Side-chain swaps in a minibinder against a putative TetR family regulator

The target was a putative TetR family transcriptional regulator from Clostridium.

Target sequence: MAKAFTDEEKDIIKNKLKLAARECASKYGMKKTTVDELAKEVGISKGAFYIFYDSKELLFFEMMEDLHEEIYTNAARALIESEGEEESDRLAKAFMTALKSMAENNLMYFLENEIEFLLRKIPKEVKEKHYHSDDFHIKELMELTNFKFSVSYEVASAVVRALILTASKRKEIGEDFDEVIWILVKGACENMLKR

Starting minibinder, 84 residues: SEEERRADEQLRLFLKTLNAFRAFMKTYRESPDGKMNGKLLKALTDFREAYAAFVAFGGKSAYLKERAETLRVIVEYKARKAAQ

Co-folded model of the target and the binder:
């Protein structure tokens, strides 16, 4: 007879698997990570993995959703804590906080290079229930505030992607990195907001 | 072992607390300008109860402490907006 897991046992193992996926994404990337490796990290068999996720890609998708929730949470708090400041400063601080969250998790590579492959493997029904595009961050911030934007969502999303790509190049930018990124982010925020 | 069993219980309480936080934030995102509603209040209550249990069990987490502070900030913000 197959052993049944309680809902609490499943939750524990799913979260251990998501932590393992996050670590693997930061070190090797999703494509080089195997189900066997993930299962061993958590202390379950390869066969038992499929009790929790139908595929490796679904696990990484859920890990990505957890990351997006963390980024939104930190940005939302930054906006609330900067209440009363200039709108462009508030938006820039929220975006800088989001960038810091991404950098601290060492997930820039995964987000830039493996997302498109991941999304092609995810069932359409799953994707339709969740937001998973580059404009996710700007749309969420826009909904949190009454800021008026002078550019389309498509342009704002592209600007955000450009800033993320630039922020992934700390070594190439050099020792003034933090100041440079602030100037770029603040300038973008000023020019994307209506006066 | 007893050590493993205790660690699993601490992780269970941590995850219960984190799940309540995520329920709060999911509801908050749906209507950030909205008033404290019953759904948010339930999630806040669930978070507070689970966090207290986690701490009572001996759990220590800077991560959960930061999430508790975030909830406080959001709740106070909504209270200020309701007074306007």
């Amino acid at each position: 007879m197959a052993k049944a897991f309680t809902d609490e046992e499943k939750d524990i193992i799913k979260n251990k698997l998501k932590l393992a996926a996050r670590e693997c994404a930061s070190k090797y990337g999703m494509k080089k990570t195997t189900v066997d490796e993930l299962a061993k990290e958590v202390g379950i068999s390869k066969g038992a993995f499929y009790i929790f996720y139908d595929s490796k890609e679904l696990l990484f998708f859920e890990m990505m959703e957890d990351l997006h929730e963390e980024i939104y949470t930190n940005a939302a708090r930054a906006l609330i804590e900067s209440e009363g400041e200039e709108e462009s400063d508030r938006l820039a601080k929220a975006f800088m906080t989001a960038l810091k969250s991404m950098a601290e998790n060492n997930l820039m590579y995964f987000l830039e290079n493996e997302i498109e492959f991941l999304l092609r493997k995810i069932p359409k029904e799953v994707k339709e229930k969740h937001y998973h595009s580059d404009d996710f961050h700007i749309k969420e911030l826009m909904e949190l505030t009454n800021f008026k934007f002078s550019v389309s969502y498509e342009v704002a999303s592209a600007v955000v992607r450009a800033l993320i790509l630039t922020a992934s190049k700390r070594k190439e930018i050099g020792e003034d990195f933090d100041e440079v990124i602030w100037i770029l982010v603040k300038g973008a925020c000023e020019n994307m907001l209506k006066r | 072992s007893e050590e493993e069993r205790r660690a699993d219980e601490q992780l269970r309480l941590f995850l219960k607390t984190l799940n309540a936080f995520r329920a709060f934030m999911k509801t908050y995102r749906e209507s950030p300008d909205g008033k404290m509603n019953g759904k948010l209040l339930k999630a806040l209550t669930d978070f507070r109860e689970a966090y207290a249990a986690f701490v009572a069990f001996g759990g220590k987490s800077a991560y959960l402490k930061e999430r508790a502070e975030t909830l406080r900030v959001i709740v106070e913000y909504k209270a200020r907006k309701a007074a306007q």

All structures and all effects on binding described here were predicted by computer, and none was measured.

The first mutant, K42R, came out ahead of the starting design in the prediction. Position 42 lay on the binder's second helix, and neither the lysine nor the arginine made a lasting contact with the target. The swap kept the positive charge while spreading it over a broader, flatter group. That might have suited the binder's own fold, but the contacts did not explain the gain. This mutant became the template, the design on which further swaps were made.

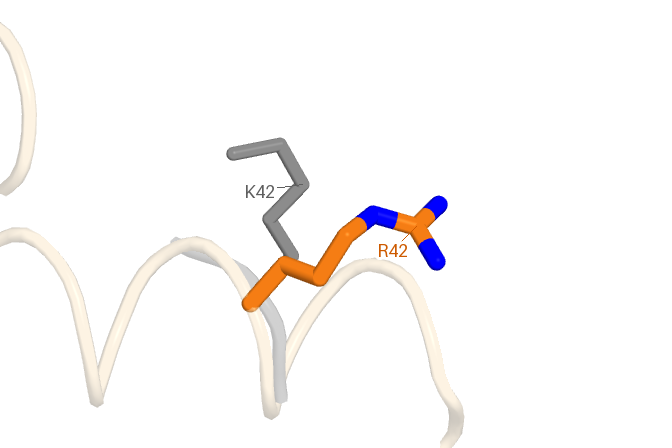
K42R, with the old side chain in gray and the new one in orange; target residues, blue in the close-ups, are too distant to appear here. These views use one predicted model apiece and draw its polar contacts as dashes; a bond that most other predictions lack is treated as absent in the text.

I74V, on the third helix, came out far behind the template in the prediction. The isoleucine had only grazed the target's I80, yet with valine the binder could no longer be placed reliably on the target. Valine keeps the branched, nonpolar character of isoleucine and is just one carbon smaller. The extra reach may have been needed to meet I80 or to support the binder's helix packing, although so light a contact hardly accounted for so large a loss.

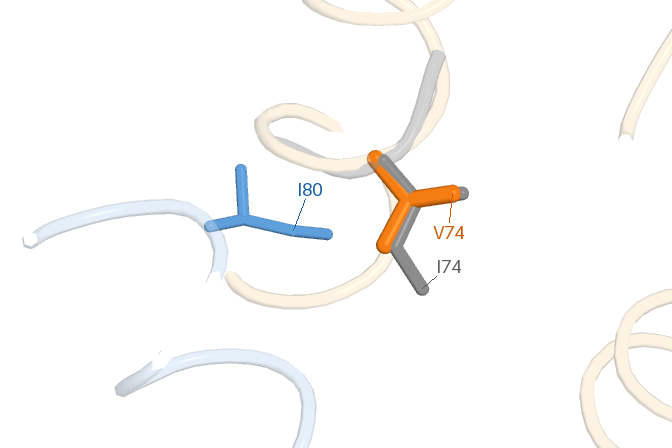
I74V overlaid on the template's pose, with the target's I80.

With E66V, also on the third helix, the design fell far behind in the prediction. The binder's E66 had formed a salt bridge with the target's R77, and the valine mutant had no dependable bound arrangement. A short, uncharged side chain cannot pair with arginine. Valine also branches close to the backbone, which helices tolerate poorly, so either property could have been responsible.

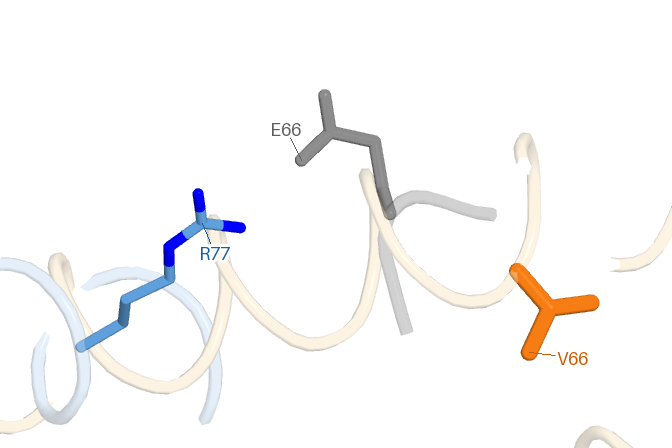
E66V placed on the template's pose, beside the target's R77.

Leucine at the same position, E66L, likewise came out far behind. The salt bridge to the target's R77 was again given up, and again no trustworthy complex emerged. Leucine sits comfortably in helices, so poor helix formation was unlikely to explain both results. The simpler inference was that this position needed its negative charge opposite R77, and the template kept E66.

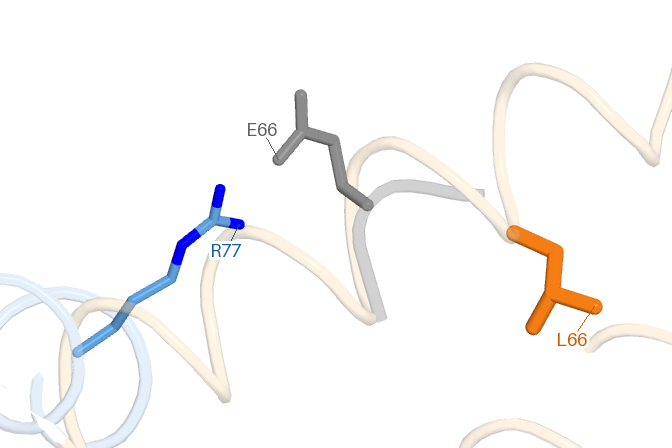
E66L placed on the template's pose, beside the target's R77.

Q10E, on the first helix, put the design far ahead in the prediction. Neither the glutamine nor the glutamate held a steady contact with the target, and the neighboring binder residue L11 lost its packing against the target's I12, so the contacts offered no explanation. The two side chains are almost the same size, which suggested an effect of the added negative charge, perhaps through pairing with basic residues within the binder. The template now carried K42R/Q10E.

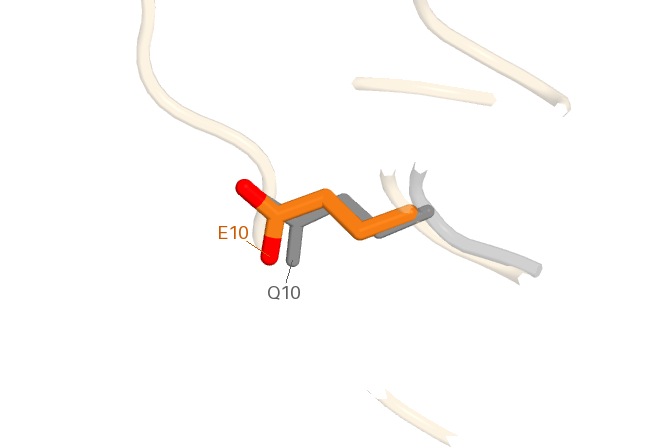
Q10E, with no target residue near enough to be shown.

The mutant E4Q came out far behind this new template. Position 4, near the beginning of the first helix, had no stable contact with the target before or after the swap. A negative charge near the amino end of a helix often stabilizes it, and removing one may have loosened this segment. That remained a guess, since no lost contact accounted for the result.

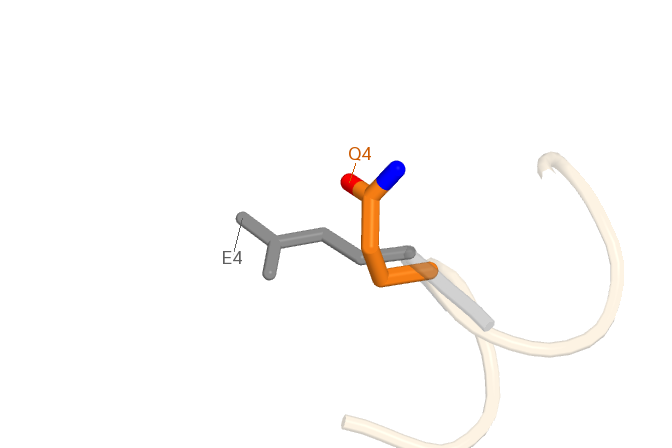
E4Q, with no target residue within drawing range.

The prediction placed T70Q, on the third helix, far behind the template. The binder's T70 had both rested against the target's R77 and hydrogen bonded to it, and with glutamine no convincing placement was found. Glutamine can also form hydrogen bonds, but its polar group sits at the end of a longer, more flexible chain. The site probably called for threonine's compact shape, with the hydroxyl held near the backbone.

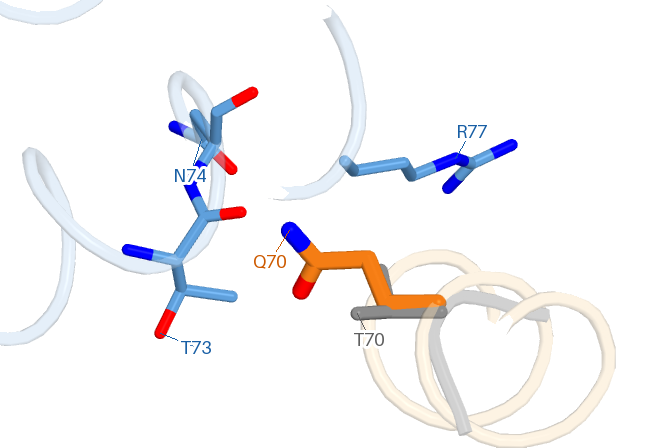
T70Q superimposed on the template's pose, with the target's T73, N74 and R77.

The double mutant L15A/K81R came out behind in the prediction. On the first helix, L15 had lain against the target's I12 and N15, whereas alanine only brushed N15, and the binder's L11 regained its contact with I12. On the third helix, lysine and arginine at position 81 each just reached the target's E83. The loss of leucine's nonpolar surface was the more visible change, but neither swap was tested alone, so the cost could not be assigned.

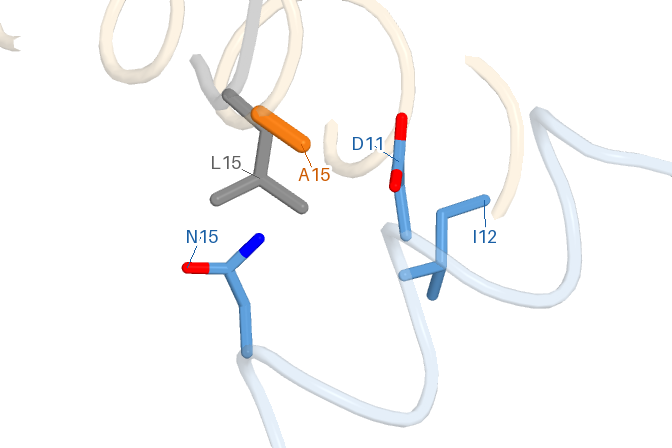
The L15A swap, with the target's D11, I12 and N15.

F21P, in the first helix, came out roughly level with the template. The phenylalanine had packed against the target's T73, while proline made no steady contact. The binder's R22 also lost its salt bridge to the target's D66. In exchange, the binder's L11 settled against the target's I12 and N15, and the binder's Y63 against the target's R22. Proline usually disrupts a helix, and the new packing may have offset the losses. With nothing gained overall, the template retained F21.

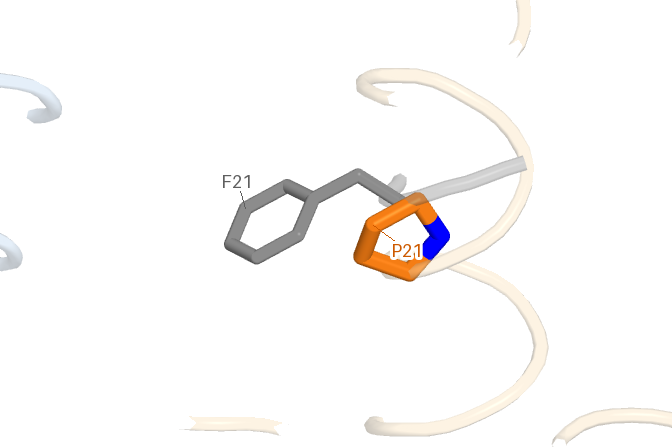
F21P, with the earlier binder laid onto the mutant's pose and no target residue close enough to draw.

Combining swaps on the first and third helices, R29G/T70Q finished far behind in the prediction. The binder's R29 had made salt bridges with the target's E69 and E140 and leaned on Y72 and E140, while the binder's T70 had engaged the target's R77. The mutant could not be docked with any certainty. Glycine removes the side chain altogether and tends to weaken helices. However, T70Q alone had already caused a similar collapse, so this result said little about position 29.

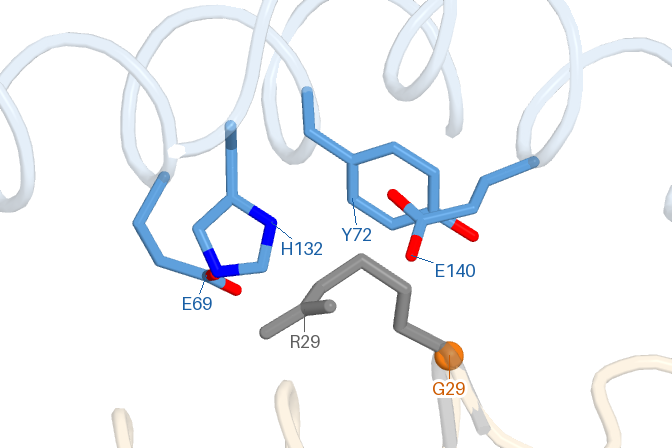
The R29G swap set on the template's pose, with the target's E69, Y72, H132 and E140.

N19D/S31N came out ahead of the template in the prediction. On the first helix, N19 had hydrogen bonded to the target's D11, and the aspartate kept no steady contact, as might be expected of one acid near another. Position 31, in a loop, had no lasting target contact with either side chain. Elsewhere, the binder's L11 packed against the target's I12 again, but that contact had also appeared in mutants that gained nothing. The benefit was therefore unexplained and could not be credited to either swap. Both were carried forward, making the template K42R/Q10E/N19D/S31N.

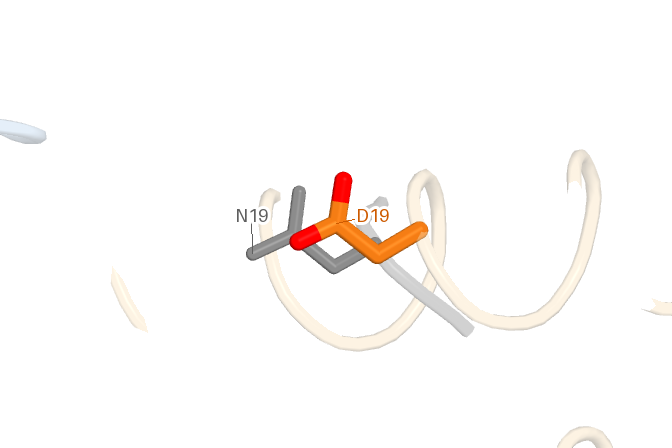
The N19D swap, with the earlier binder fitted onto the new pose and no target residue near enough to appear.

R29W left the design behind the template in the prediction. In this template, the arginine lay against the target's F136 and formed a salt bridge with E140. Tryptophan spread across the target's Y72, A76, H137, E140 and L141 and hydrogen bonded to T73, but the binder shifted. Its R22 lost a salt bridge with the target's E69 and ended up near the target's K18 and R22, both also positive. The binder's R67 stopped packing against the target's E70, and its L11 moved from the target's I12 to K16. The bulky ring seemed to have bought local packing at the price of charge pairing across the interface.

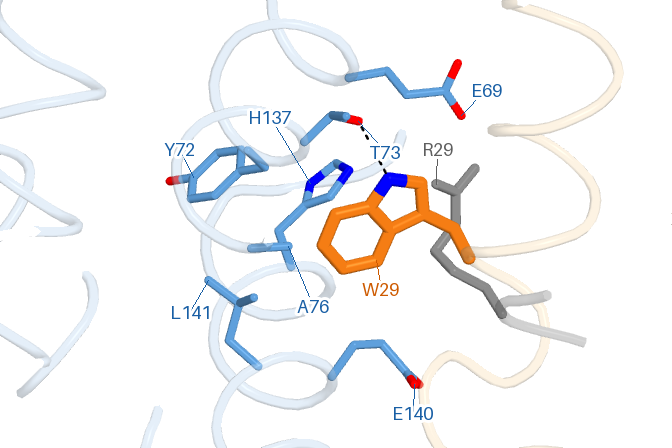
R29W, with the earlier binder laid onto the new pose, among the target's E69, Y72, T73, A76, H137, E140 and L141.

The reversion E10Q came out far behind in the prediction. The glutamate had no steady partner on the target, whereas the glutamine lay against the target's L144 in a different binding arrangement. Together with the earlier Q10E result, this showed a preference for glutamate in two backgrounds. The charge may have helped by discouraging an alternative way of docking, which a residue can do without touching the target in the favored one.

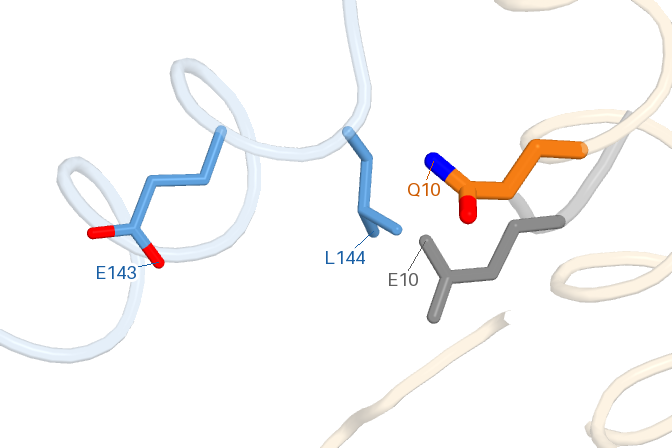
E10Q, with the earlier binder aligned to the new pose, near the target's E143 and L144.

For L11A/K78N, the predicted result was far behind the template. On the first helix, L11 had packed against the target's I12, which alanine scarcely reached. On the third, K78 had skimmed the target's L144, and asparagine made no steady contact. The binder shifted, and its D8, R12 and R22 lost their salt bridges to the target's K16, E8 and E69, respectively, with R22 moving near the target's positive K18. New packing of the binder's L15 on the target's I12, and of its M25 on the target's Y72, apparently did not compensate. Either swap, or both, could have caused the shift.

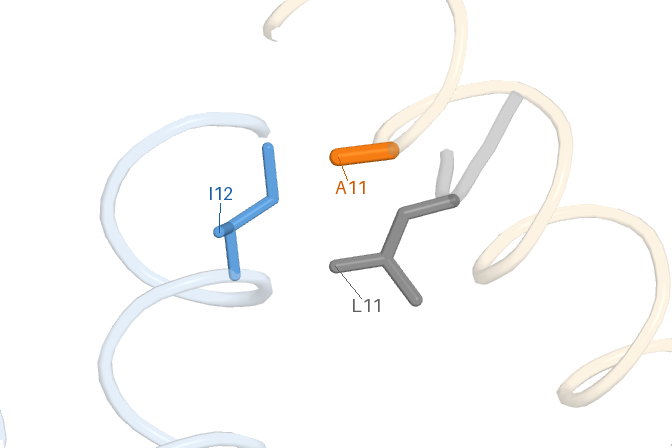
The L11A swap, with the earlier binder overlaid on the new pose, next to the target's I12.

R67Q, on the third helix, came out far behind in the prediction. The arginine had lain along the target's E70 and formed a salt bridge with it, and the glutamine mutant gave no reliable complex. Glutamine is polar but shorter and neutral, so the position probably needed arginine's charge, its reach, or both.

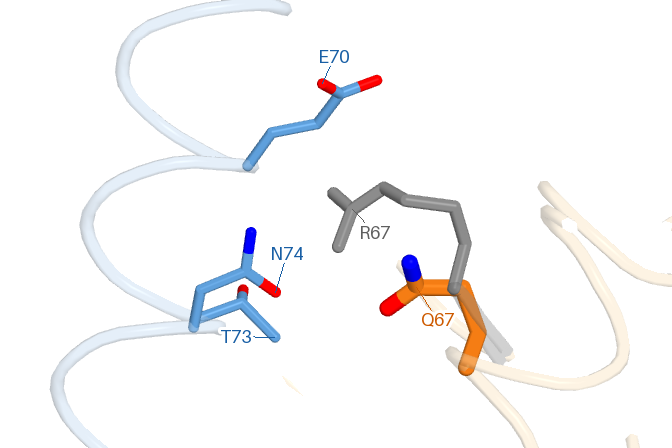
R67Q, with the target's E70, T73 and N74.

The best design overall was thus K42R/Q10E/N19D/S31N, which came out far ahead of the starting design in the prediction and had a confidently modelled interface.

Final sequence: SEEERRADEELRLFLKTLDAFRAFMKTYRENPDGKMNGKLLRALTDFREAYAAFVAFGGKSAYLKERAETLRVIVEYKARKAAQ

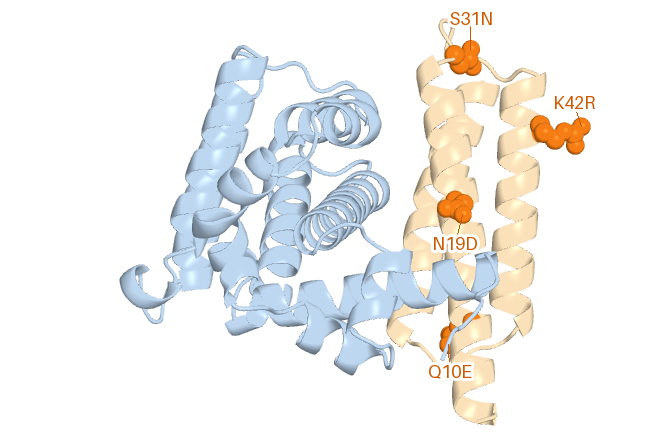
The final complex, with the target in pale blue, the binder in pale orange and the side chains that differ from the start as orange spheres.

Against this target, the predictions favored a binder that presented its first and third helices with charges matched to their partners. The clearest demands fell on the third helix: an acid at position 66 for the target's R77, arginine at 67 for the target's E70, and a compact threonine at 70 against the target's T73 and R77. Isoleucine was preferred at 74, where it finally packed against the target's T73, A76 and I80. The binder's Y63, L71, V73 and Y77 completed this face but were never varied.

On the first helix, the favored design paired D8 with the target's K16, R12 with its E8, R22 with its D66 and E69, and R29 with its E140. Leucines at 11 and 15 covered the target's I12 and N15, although their value was tested only in double mutants, while F21 could be replaced at little predicted cost. Away from direct contact, the predictions favored glutamate at 4 and 10, arginine at 42, and D19 together with N31. They went against neutralizing the charges at 4, 10, 66 or 67, lengthening the side chain at 70, shortening it at 74, and trading the salt bridge at 29 for aromatic bulk.